Q: The target is the addiction module toxin RelE from Thermodesulfobacteriota.

Target sequence: MLRIFKTKWFSRFAQREGLANDKLLEALREIEHGLIDADYRGGLLKKRIAREGSGKSGGFRTIIAYRSETRCVFMFAFVKQDKANLNKSEVVEYRTAADIYL

Starting minibinder: GPPPQPGDEEMYYVKVPLGKKIVEVEVGDKTYKATIILSEENGKYKLKVIVKDENGKIIDDKEQDATKYYVKKLSDNTYIVVFAVDLPNKKQ

The predicted pose of the binder on its target:
């Protein structure tokens, strides 16, 4: 039985941006099949989730801690207009957080 | 970004193949029991879910098309999500 978490921050973001749980479950199914946008190692990954009206290259970038058959944690999200990628210090910070969850 | 915190929203994601599966979900000091049955009749797949509270009281008893997620809220921050797997995807 896999446990899916949304951090309190992610839940508020998802509510504000209209990012519904069914989109997160679809993303999880793709992750389970190895379809991810970046592997930051330590179970930390980036996954794009489509955003209505944002076009092909738009949408949400989600930062997820994932361990197969165990846990999936939606920790953080951003849009391309605000941020392109995590920097090195952010990756270290989120990887440390992933160790706590996973 | 913020660190992980207690009280985060949680979904227990249960994949069920054809047959019967029983899972228990702990929410605080309460234990919920879900009996999950994926069955086939006349080429049609159905997902039946019975959820009992800590006293054995049935709090949900639902049958639905197996191609849809079953979702049940157990508390303010906890859900059970059931998804049928290994459904036939080959042509007859």
């Amino acid at each position: 039985m896999l446990r899916i978490f949304k951090t309190k921050w992610f839940s508020r973001f998802a509510q504000r941006e209209g990012l519904a749980n069914d989109k997160l479950l679809e993303a999880l199914r793709e992750i389970e099949h190895g379809l991810i946008d970046a592997d930051y190692r330590g179970g930390l990954l980036k996954k794009r989730i489509a955003r209505e009206g944002s076009g092909k290259s738009g949408g949400f970038r989600t930062i997820i801690a994932y361990r197969s058959e165990t846990r999936c944690v939606f920790m953080f999200a951003f849009v391309k207009q605000d941020k392109a990628n995590l920097n090195k210090s952010e990756v270290v910070e989120y990887r440390t957080a992933a160790d706590i969850y996973l | 970004g913020p660190p992980p915190q207690p009280g985060d929203e949680e979904m227990y994601y249960v994949k069920v193949p054809l047959g019967k599966k029983i899972v228990e979900v702990e929410v605080g000091d309460k234990t919920y029991k879900a009996t999950i049955i994926l069955s086939e009749e006349n080429g049609k797949y159905k997902l039946k879910v019975i959820v009992k509270d800590e006293n054995g009281k049935i709090i949900d008893d639902k049958e639905q098309d197996a191609t849809k997620y079953y979702v049940k809220k157990l508390s303010d921050n906890t859900y059970i999500v059931v998804f049928a797997v290994d459904l036939p995807n080959k042509k007859q």

A: Every structure and outcome here comes from computational prediction, not measurement.

Q: The first round is P4R, at a binder loop proline resting against the target's Tyr101. Is the target predicted to be held more firmly than by the starting design?

A: No, far less firmly. Arg4 lies against the target's Phe5 instead, and the binder's Lys15 loses its salt bridges to the target's Glu32 and Glu69. A flexible, charged side chain may replace proline poorly beside an aromatic ring. The starting design remains the reference.

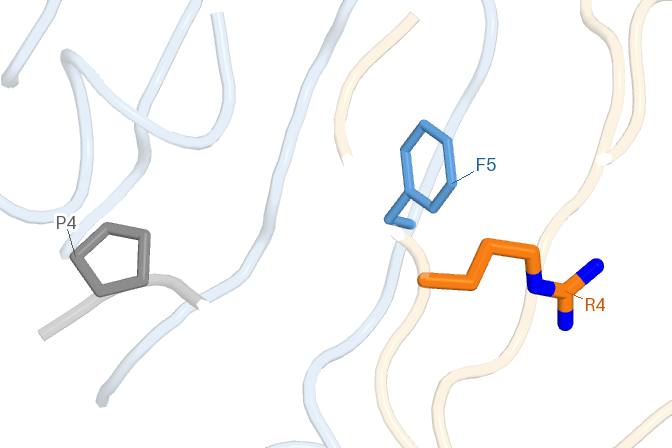
P4R near the target's Phe5, with the old side chain in gray, the new one in orange and target residues in blue. Only one of the repeated predictions is pictured each time, with dashes for its possible hydrogen bonds; the description keeps to bonds found in a majority of the models.

Q: The binder's Pro6, in the same loop, makes no steady contact. Will the modelled grip be looser after P6L?

A: No, tighter. Leu6 nestles against the target's Phe5, Thr7 and Tyr101. The pose shifts, bringing the binder's Pro3 onto the target's Ala97 and Tyr101, while the binder's Asp8 and Glu9 give up some hydrogen bonds. Leucine probably anchors the loop on this largely nonpolar patch. P6L joins the reference.

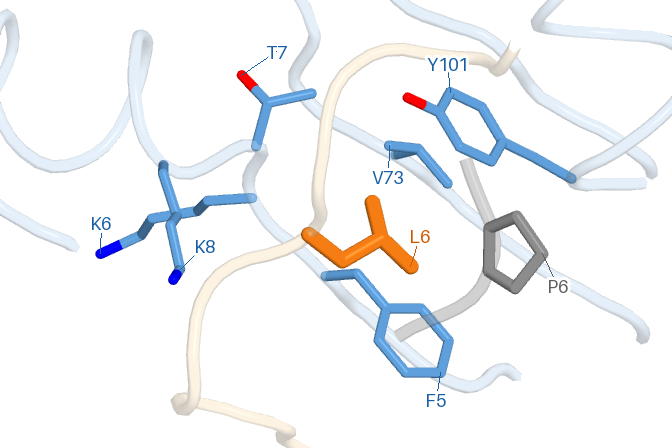
P6L with the target's Phe5, Thr7 and Tyr101.

Q: The binder's Tyr13, on its first strand, pairs backbones with the target's Leu2, touches Leu2, Ile4 and Leu28, and both touches and hydrogen-bonds to Glu32. Does Y13R make predicted binding better or worse?

A: Neither; it looks about equal. Arg13 keeps the Leu2 contacts and forms salt bridges with the target's Glu32 and Glu69, which may offset the lost hydrophobic packing. Tyrosine stays.

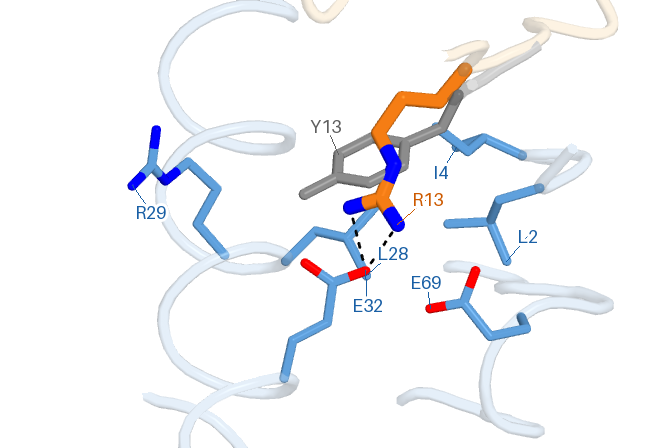
Y13R with the target's Leu2, Ile4, Leu28, Glu32 and Glu69.

Q: On the binder's second strand, Val25 only grazes the target's Met1. Should we expect a firmer hold with V25I?

A: Yes, a firmer one is predicted. Ile25 settles against that methionine. Isoleucine keeps the branching that suits a strand, and its extra carbon likely closes a small gap. V25I is carried forward.

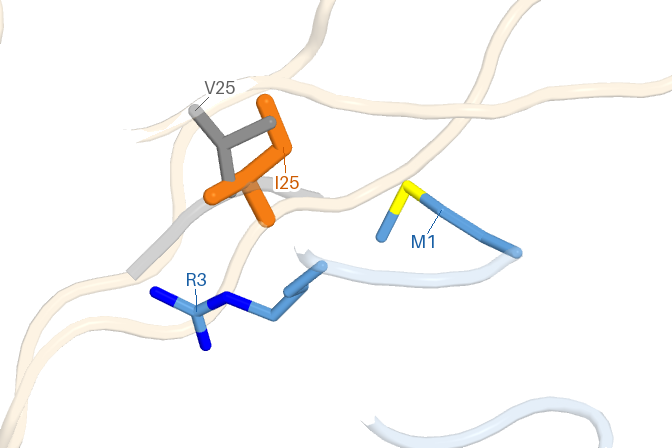
V25I with the target's Met1 and Arg3.

Q: The binder's Tyr70 leans on the target's helical Leu25 and hydrogen-bonds to its Glu26. Will Y70M loosen binding in the model?

A: No, it is about equally tight. Met70 drops the hydrogen bond but lies along the target's Asn21, Asp22 and Leu25, apparently an even trade. The reference is unchanged.

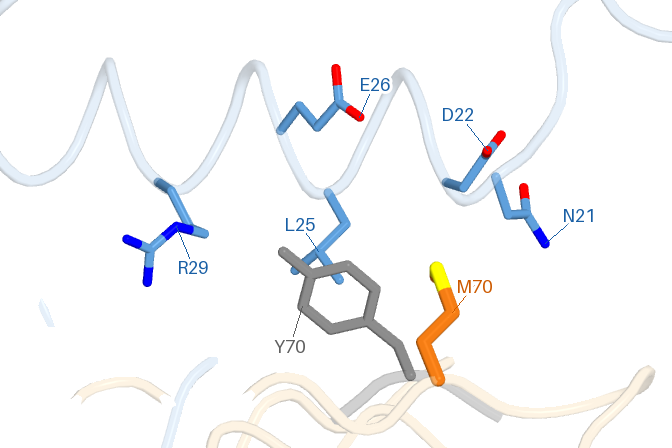
Y70M with the target's Asn21, Asp22, Leu25 and Glu26.

Q: The binder's Pro3 sits against the target's Ala97, Ile100 and Tyr101, in a helix. Tell me whether P3F helps or hurts predicted binding.

A: Neither, to any clear degree. Phe3 retains only the Ala97 contact, and the contacts don't explain why that costs so little. Proline stays.

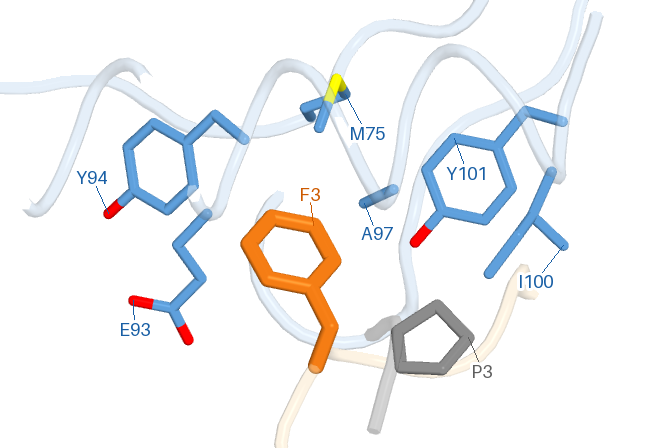
P3F with the target's Ala97, Ile100 and Tyr101.

Q: The binder's Met11, on the first strand, pairs backbones with the target's Ile4 and presses against Ile4 and Asn21. I'm curious whether M11E gives a firmer computed hold.

A: No, it fares far worse. The prediction finds no reliable placement for this binder, so its contacts are unknown. Plausibly, a carboxylate beside the target's Ile4 would lose water without gaining a charged partner. Methionine is kept.

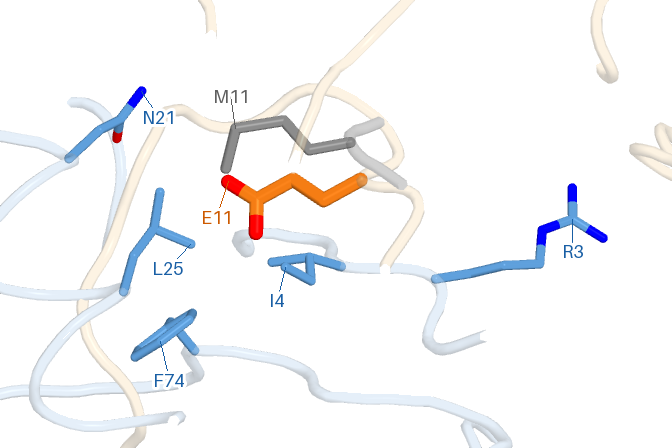
M11E laid onto the reference pose, near the target's Ile4, Asn21 and Leu25.

Q: The binder's Tyr69, in a loop, has no consistent partner in the reference. Is the target expected to be bound less tightly after Y69D?

A: No, more tightly in the model. Asp69 forms a salt bridge with the target's Arg29, and the binder's Lys15 pairs with the target's Glu32. The binder's Tyr13 and Val81 also take over from its Tyr70 on the target's Leu25. The new charge pair likely helps seat the binder along this helix. Y69D enters the reference.

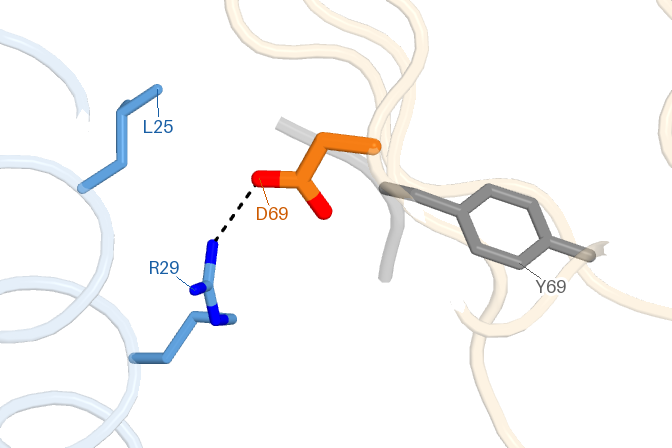
Y69D with the target's Leu25 and Arg29.

Q: Just before the first strand, the binder's Glu9 makes a salt bridge with the target's Lys6 and a hydrogen bond with its Asn21. Is predicted binding better or worse with E9L?

A: Far worse. Leu9 can form neither bond and merely brushes the target's Ile4 and Phe5. Elsewhere, the binder's Lys72 comes close to the target's like-charged Arg29. Losing the polar anchor probably unsettles the fit, and glutamate stays.

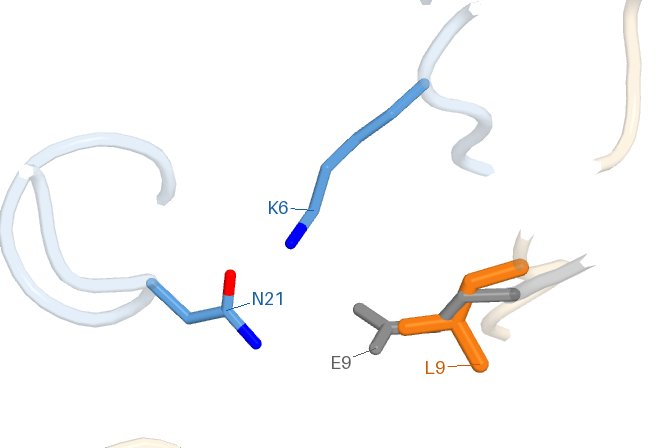
E9L with the target's Lys6 and Asn21.

Q: The binder's Glu24, on the second strand, just skims the target's Met1. Does E24R firm up the modelled binding?

A: No, it is about as firm as the reference. Arg24 makes the same glancing contact, suggesting that this position is too peripheral for charge to matter. The mutation is not kept.

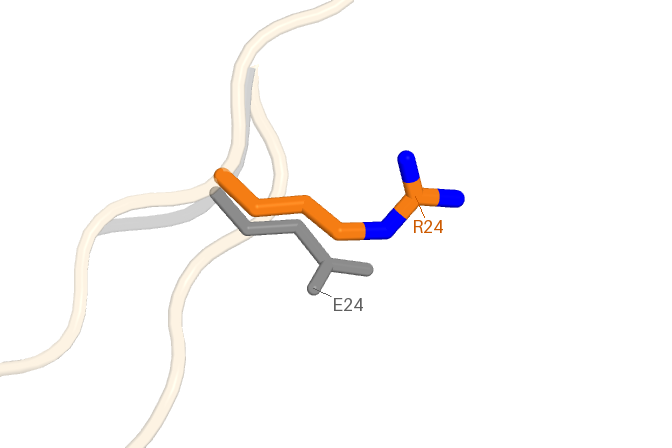
E24R, with no target residue near enough to be drawn.

Q: Back to the binder's Glu9, bonded to the target's Lys6 and Asn21. Will the predicted hold be looser after E9M?

A: Yes, far looser. Met9 lies against the target's Lys6 but replaces neither bond, and the binder's Lys15 parts from the target's Glu32. Together with the leucine result, this suggests that nonpolar contact cannot stand in for the carboxylate. Glu9 remains.

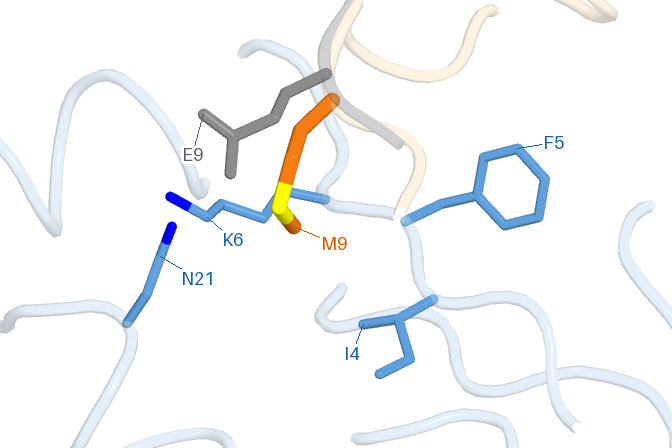
E9M with the target's Ile4, Phe5, Lys6 and Asn21.

Q: On the first strand, the binder's Glu10 forms a salt bridge with the target's Arg3 and rests on its Phe5. Does E10M leave computed binding better or worse?

A: Worse. Met10 touches both residues, but the salt bridge is gone. Glutamate seems to suit the spot because its carbon chain meets the ring while its tip pairs with the arginine, so it stays.

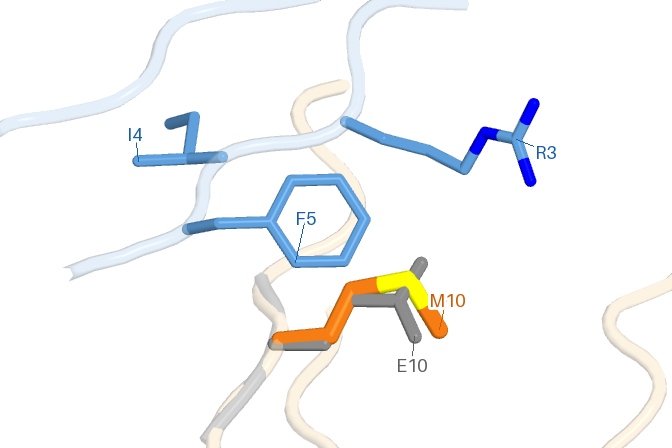
E10M with the target's Arg3, Ile4 and Phe5.

Q: The binder's Leu6 sits against the target's Phe5, Thr7 and Tyr101. Does L6A give a firmer predicted grip than the reference?

A: No, a far weaker one. Ala6 only grazes the target's Lys8, and the binder's Pro3 leaves the target's Ala97 and Ile100. The binder's Asp8 and Glu9 regain hydrogen bonds from the starting design, but a methyl group is probably too small to anchor the loop. Leucine is retained.

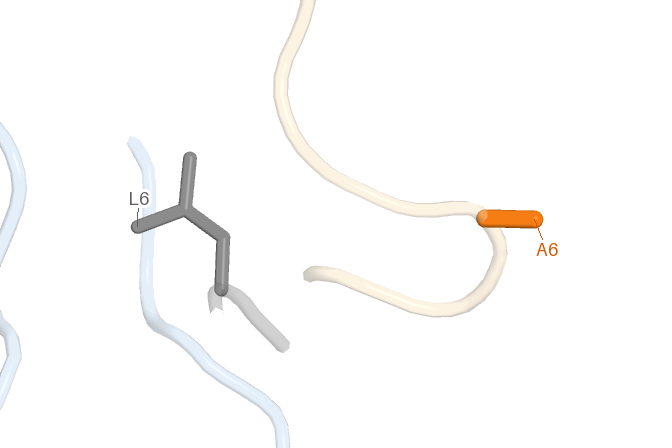
L6A, with the old binder laid onto the new pose and no target residue near enough to be drawn.

Q: The binder's Phe83, on a strand, lies against the target's Arg29. Will F83Y weaken the modelled binding?

A: No, it is about equally tight. Tyr83 keeps that contact, and the binder's Gln92 now touches the target's His33. Either ring seems able to cover the arginine, so phenylalanine stays.

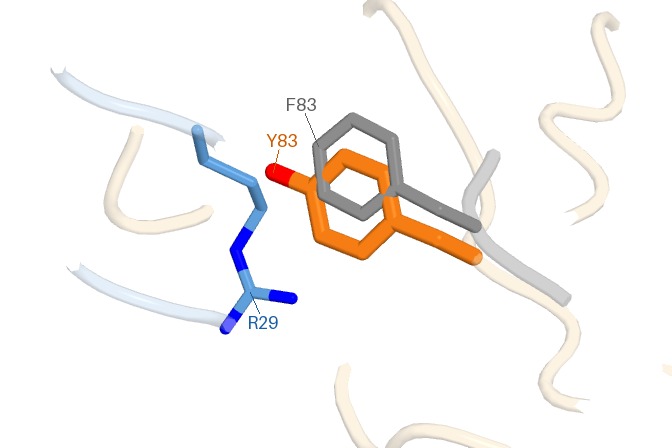
F83Y with the target's Arg29.

Q: Take the binder's Leu6 again, against the target's Phe5, Thr7 and Tyr101. Tell me whether L6Q is predicted to bind better or worse.

A: Far worse. Gln6 hardly reaches the target's Lys8, and the binder's Pro3 comes off the target's Ala97, Ile100 and Tyr101. Glutamine is near leucine in size but polar, so alongside proline and alanine it suggests a need for both reach and hydrophobicity. Leu6 stays.

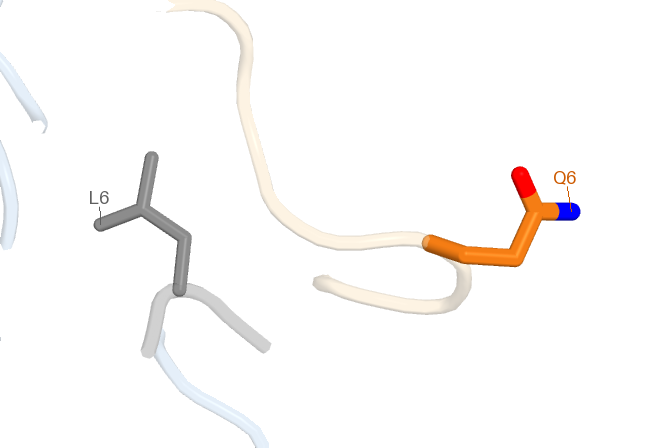
L6Q, with the old binder laid onto the new pose and no target residue near enough to be drawn.

Q: The binder's Tyr12, on the first strand, covers the target's Met1 and Arg3. Would Y12N be expected to hold the target more firmly?

A: No, about as firmly in the prediction. Asn12 still touches the target's Met1 but not its Arg3, so the ring may contribute little. The reference stands.

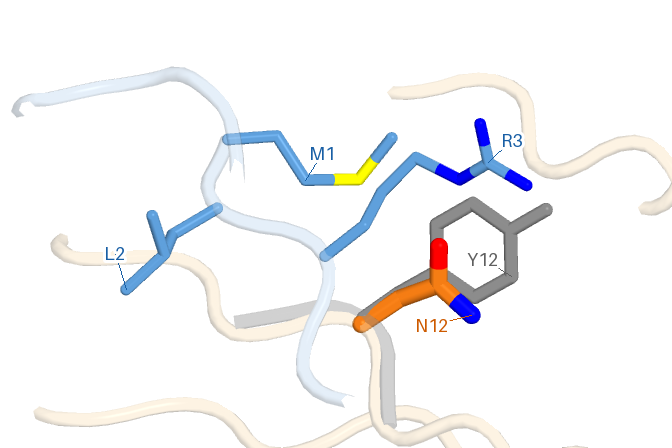
Y12N with the target's Met1, Leu2 and Arg3.

Q: Which design comes out best overall?

A: The one combining P6L, V25I and Y69D. It is predicted to bind far better than the starting design, with a confidently modelled interface.

Final sequence: GPPPQLGDEEMYYVKVPLGKKIVEIEVGDKTYKATIILSEENGKYKLKVIVKDENGKIIDDKEQDATKDYVKKLSDNTYIVVFAVDLPNKKQ

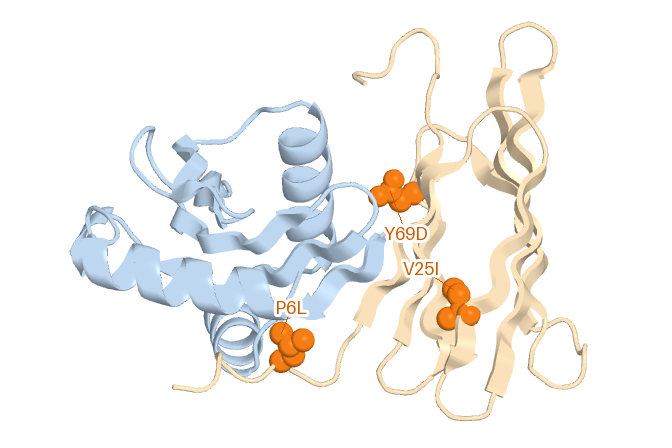
The final complex, with the target in pale blue, the binder in pale orange and the side chains that differ from the start as orange spheres.

Q: What does this target want from a binder?

A: The predictions favor a strand that pairs with the target's first strand, through the backbones of binder positions 11 and 13. Hydrophobic side chains support it: methionine at 11 against the target's Ile4, leucine at 6 on its Phe5, Thr7 and Tyr101, and isoleucine at 25 on its Met1.

They also favor acidic residues facing the target's positive charges: the binder's Glu9 at Lys6, Glu10 at Arg3 and Asp69 at Arg29. The binder's Lys15 pairs with the target's Glu32 and Glu69, though no mutation tests it directly. Binder positions 3, 12, 13, 24, 70 and 83 each tolerate the substitution tried, without gaining from it.

The changes to avoid, according to the predictions, are arginine in place of the binder's Pro4, a small or polar side chain at 6, nonpolar replacements for the glutamates at 9 and 10, and a negative charge at 11.